Designing a minibinder against a DUF6879 protein

Near the end of one target helix, between a tryptophan and a tyrosine, sits a histidine that hydrogen bonds with the backbone of the starting binder. The target is a DUF6879 domain-containing protein from Pseudonocardiales, and its partner is a 71-residue minibinder. Every structure and binding change described here is a computational prediction, not an observation.

Target sequence: MGRTLTDGEVNDLFESYRYTARRLEPRDTYNTKPEDESRRQLYAAGQLTDFSYLDPWVDKVSGWRSRGKRIQRVRVVTEPLSLDARYLLGLAKVNVRAGDEIRYLPRRRAEELDLDLPDQDYWIFDATTAAIIHFDDDDWFTAWELVDDPAEIVSKLHHFDAAWHYSVSRDEFAAMHGVVDE

Starting binder: DPELEERRRRYREGFRAYREAVAELRRRNPDDDGTGPDSPIFRYEQRVAESDERLTYETLRRIFAEILAEQ

The binder's first helix runs past target residues Glu112, Asp114 and His158. Its second helix faces the target's Arg22, Arg70 and Asp161, and the following loop meets that histidine, His165. Each round makes one or more changes to the incumbent, the best design so far.

Round one tries Glu50Lys in the second helix, where the glutamate forms a salt bridge with target Arg70 and a hydrogen bond with Trp164. The binder ends up with worse predicted binding, so the starting design stays. The variant cannot be placed reliably on the target, plausibly because attraction to Arg70 has become repulsion.

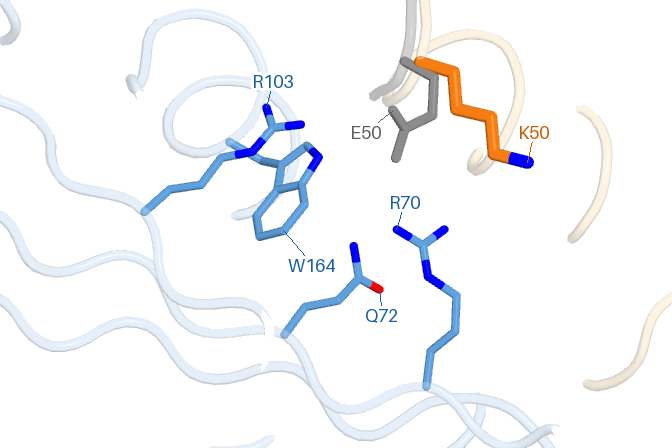
Glu50Lys overlaid on the earlier pose, with the old side chain gray, the new one orange and target residues, including Arg70 and Trp164, blue. In every panel, a dashed line is a polar contact in that particular model; the text follows the consensus of the predictions, so the two can differ.

Round two combines Glu45Leu, Glu50Met and Glu53Gln. Binder Glu45 pairs with target Arg22 but lies near the like-charged Asp161, Glu50 pairs with target Arg70, and Glu53 makes a backbone hydrogen bond to target His165. The set is predicted to reduce affinity and is dropped. No dependable pose emerges. Removing acids that face arginines may be the cost, though the changes cannot be separated.

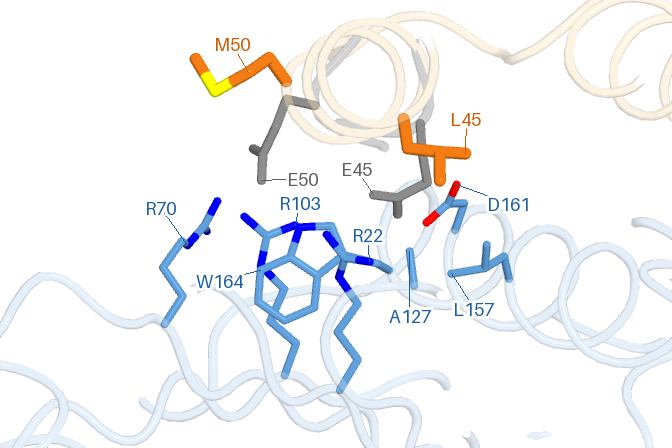
Glu45Leu and Glu50Met overlaid on the earlier pose, near target Arg22, Arg70 and Asp161.

Round three brings Phe15Leu, Tyr18Arg and Glu45Arg. Both first-helix rings rest against target His158, and Tyr18 also touches target Val154 and hydrogen bonds to Asp161, the acid beside binder Glu45. Relative to the incumbent, the trio seems to disfavor complex formation in the model and is set aside. Its placement is uncertain, and lost aromatic packing is only one possible cause.

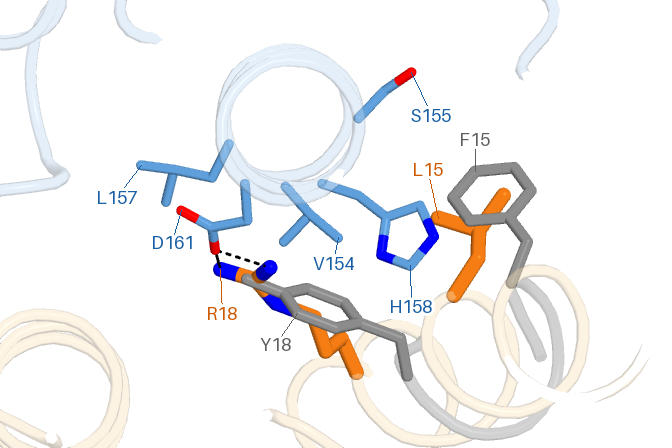
Tyr18Arg and Phe15Leu beside target Val154, His158 and Asp161.

Round four tests Glu45Arg alone, replacing the glutamate next to target Arg22 and Asp161. The variant is predicted to be strongly affinity-enhancing and becomes the incumbent. Arg45 forms a salt bridge with target Asp161 and lies against Leu157. Elsewhere, binder Tyr18 gains contact with target Leu157, while binder Arg12 loses its salt bridge and Phe42 loosens. Turning repulsion from Asp161 into attraction, with added packing, apparently outweighs placing a positive charge near target Arg22.

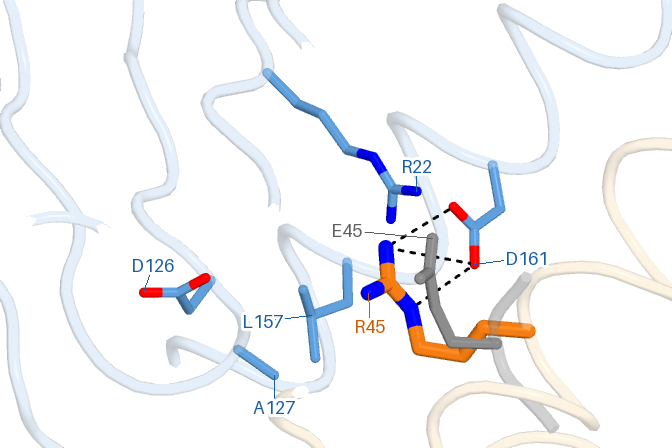
Glu45Arg among target Arg22, Leu157 and Asp161.

Round five tries Tyr18Phe, Arg26Tyr and Asp33Glu. Tyr18 hydrogen bonds to target Asp161, Arg26 in the same helix grazes target Pro150 and Val154, and Asp33, in the loop between the helices, touches target Thr128. The result is a large predicted affinity loss, and the incumbent stands. There is no trustworthy pose to inspect, but phenylalanine lacks the hydroxyl that reaches Asp161, which may contribute.

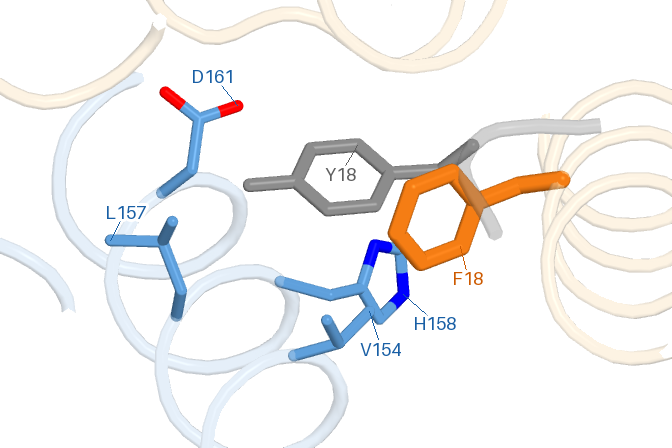
Tyr18Phe beside target Leu157, His158 and Asp161.

Round six makes Arg7Ile, Thr35Asp and Arg54Tyr. Arg7 in the first helix pairs with target Asp114. In the loops, Thr35 nestles against target Arg18, Tyr19 and Asp126, and Arg54 brushes target Tyr166. Under these changes, modelled binding is far worse, and none is kept. The binder finds no clear position. A lost salt bridge and a new acid beside Asp126 are both reasonable suspects.

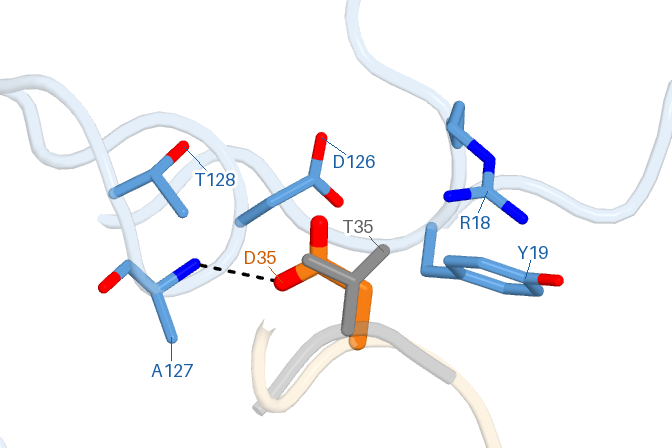
Thr35Asp near target Arg18, Tyr19 and Asp126.

Round seven combines Phe42Asp, Ser51Met and Leu55Lys. Phe42 in the second helix skims target Tyr19 and Thr20. In the next loop, Ser51 bonds through its backbone to target His165, and Leu55 sits against target Ala162, His165 and Tyr166. The binder ends up with far worse predicted binding, so the incumbent holds. The pose shifts: Lys55 pairs with target Asp161, Asp42 pairs with target Arg18, and Met51 has no lasting partner. A charged side chain may be unsuited to the largely aromatic patch that leucine covers.

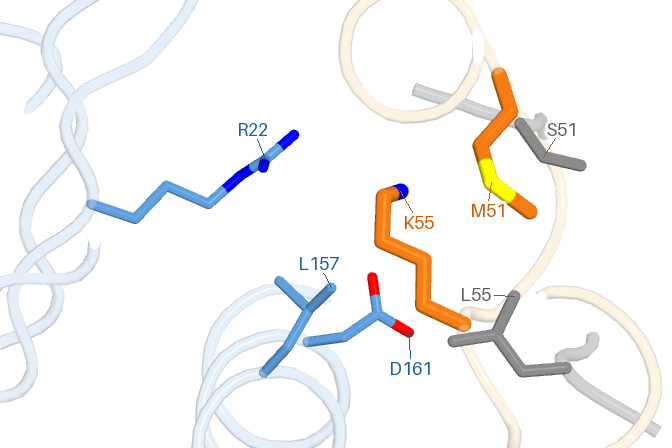
Leu55Lys and Ser51Met with target Arg22, Leu157 and Asp161, the old binder overlaid on the new pose.

Round eight tries Arg45Glu, Ser51Pro and Glu53Lys. Arg45 holds target Asp161, while the other two make backbone hydrogen bonds to target His165. For the complex, this is computed to be a sharply affinity-reducing set, and it is discarded. No reliable pose is found. The acid presumably restores repulsion from Asp161, and proline may distort the loop.

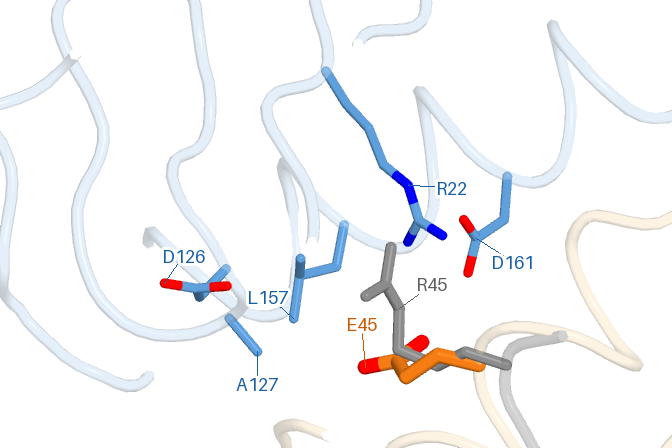
Arg45Glu overlaid on the earlier pose, near target Arg22 and Asp161.

Round nine makes Asp33Ser, Arg45Leu and Ala49Ser. Asp33 touches target Thr128, Arg45 meets target Leu157 and Asp161, and Ala49 in the second helix bonds through its backbone to target His165. Relative to the incumbent, the variant seems to strongly disfavor complex formation in the model and is dropped. Its position is unresolved. Leucine could offer packing but no salt bridge, a likely part of the loss.

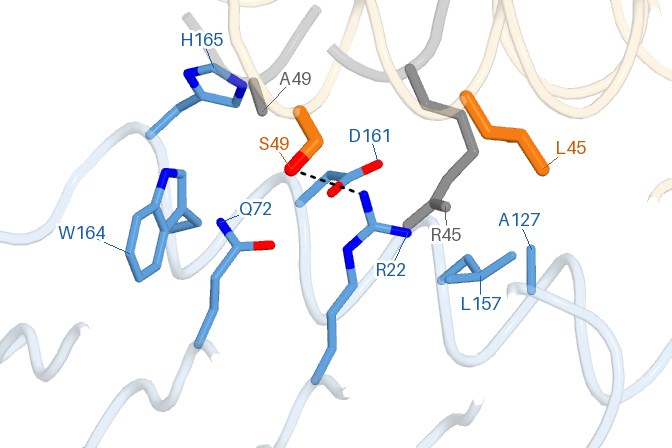
Arg45Leu and Ala49Ser near target Leu157, Asp161, Trp164 and His165.

Round ten isolates Tyr18Arg. The tyrosine lies across target Val154, Leu157 and His158 and hydrogen bonds to Asp161. The variant is predicted to be strongly affinity-lowering, so tyrosine stays. No convincing pose results, suggesting that in this sequence a flexible, charged chain cannot stand in for the ring.

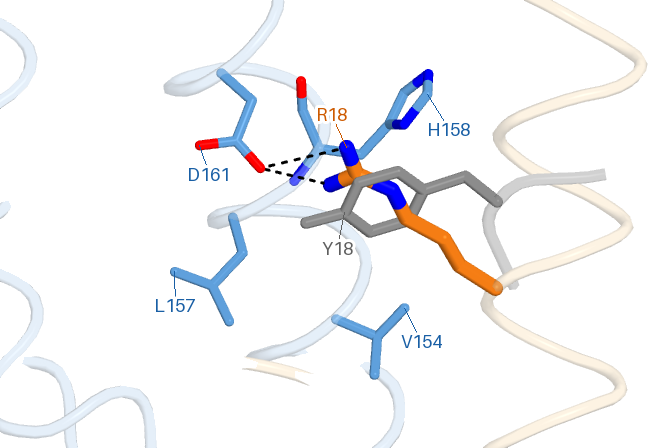
Tyr18Arg beside target Val154, Leu157, His158 and Asp161.

Round eleven brings Phe42Tyr, Ser51Asn and Arg54Asp. Phe42 only grazes target Tyr19 and Thr20, Ser51 has its backbone bond to target His165, and Arg54 brushes target Tyr166. The result is a predicted affinity gain, and all three join the incumbent. Their own contacts hardly change, but binder Ala49 now packs against target Trp164, and binder Glu50 regains its salt bridge to target Arg70. The second helix may settle more snugly, though no single change can take the credit.

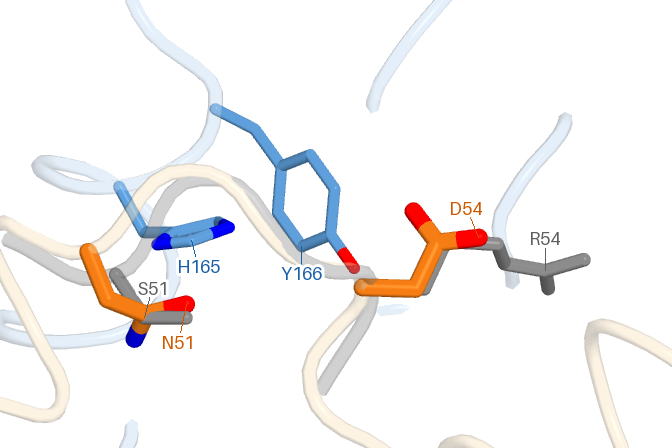
Arg54Asp and Ser51Asn beside target His165 and Tyr166.

Round twelve tries Tyr18Phe, Asp33Val and Asn51Met. Tyr18 touches target Leu157 and His158 and bonds to Asp161, Asp33 meets target Thr128, and Asn51 bonds through its backbone to target His165. Under this set, expected binding is far worse, and the incumbent remains. Val33 keeps its contact, but Phe18 retains only His158, and Met51 scarcely reaches His165. The lost hydrogen bonds are a plausible cause.

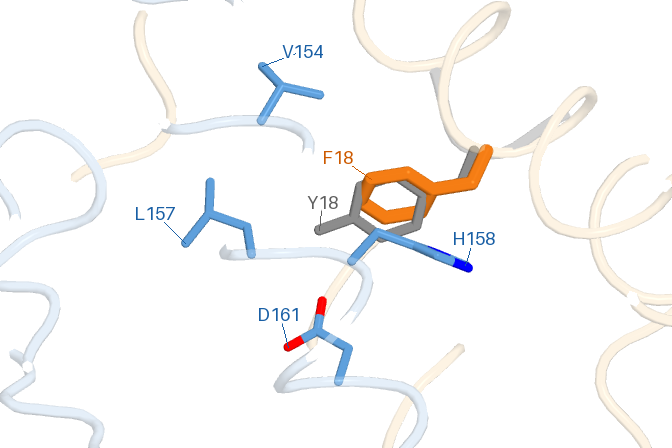
Tyr18Phe with target Val154, Leu157, His158 and Asp161.

Round thirteen makes Tyr18Arg, Asp33His and Asn51Gly, starting from the same contacts around target Asp161, Thr128 and His165. The binder ends up with better predicted binding and becomes the incumbent. Binder Arg18 lies against target His158 and hydrogen bonds to its backbone, while His33 and Gly51 preserve their predecessors' contacts. Binder Phe15 gains target His159, and binder Val22 gains target His158. Since Tyr18Arg alone fares badly in round ten, its effect appears to depend on its company, whether these partners or the changes from round eleven.

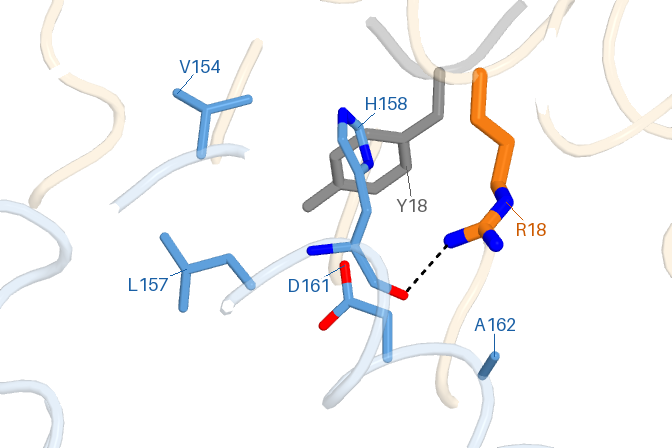
Tyr18Arg near target His158, Asp161 and Ala162.

Round fourteen tests Arg26Ser, where the arginine only skims target Pro150 and Val154. The change is predicted to be roughly affinity-neutral, and the incumbent keeps arginine. Serine makes no persistent contact, consistent with a position at the edge of the interface.

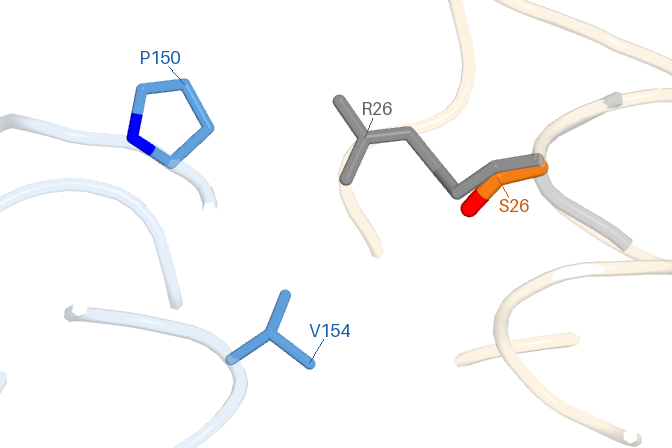
Arg26Ser near target Pro150 and Val154.

Round fifteen combines Arg8Met, Arg19Phe and Ala49Glu. In the first helix, Arg8 hydrogen bonds to the backbone of target Glu111 and Glu112, and Arg19 grazes target His158. Ala49 fits against target Asp161 and Trp164. Relative to the incumbent, the set seems to strongly disfavor complex formation in the model and is rejected. No firm pose emerges. Methionine cannot replace arginine's hydrogen bonds, and glutamate may crowd and repel Asp161, so either could contribute.

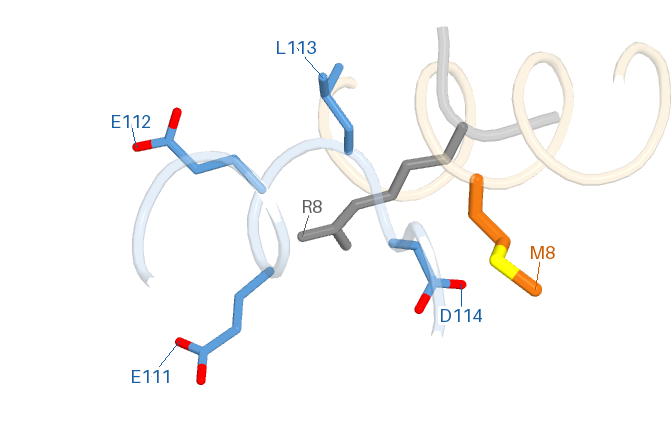
Arg8Met overlaid on the earlier pose, beside target Glu111, Glu112, Leu113 and Asp114.

The best design is the one from round thirteen, carrying Tyr18Arg, Asp33His, Phe42Tyr, Glu45Arg, Ser51Gly and Arg54Asp relative to the start. It is predicted to bind far better than the starting design, with a confidently modelled interface.

Final binder: DPELEERRRRYREGFRARREAVAELRRRNPDDHGTGPDSPIYRYRQRVAEGDEDLTYETLRRIFAEILAEQ

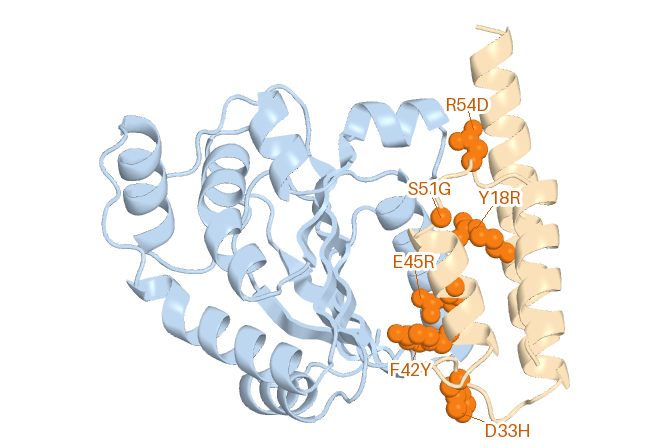
The final complex, with the target pale blue, the binder pale orange and side chains that differ from the start as orange spheres.

The predictions most clearly favor arginine at binder position 45, long enough to lie against target Leu157 and charged to pair with Asp161. Nearby, they favor an acid at 50 facing target Arg70, and the best design keeps a small alanine at 49 against target Trp164. The following loop holds target His165 through its backbone, with serine, asparagine or glycine at 51, and covers target Ala162 and Tyr166 with a hydrophobic leucine at 55.

The rest of the modelled interface relies on binder Arg8 and Arg12 along the target's acidic stretch from Glu111 to Asp114, aromatic rings at binder positions 11 and 15, and an uncharged Thr35 beside target Asp126. Binder position 18 suits tyrosine, or arginine in the final design's surroundings. The predictions argue against lysine at 50. On evidence only from combined changes, they also discourage acids at 35 or 49, phenylalanine at 18, methionine or proline at 51, and lysine at 55.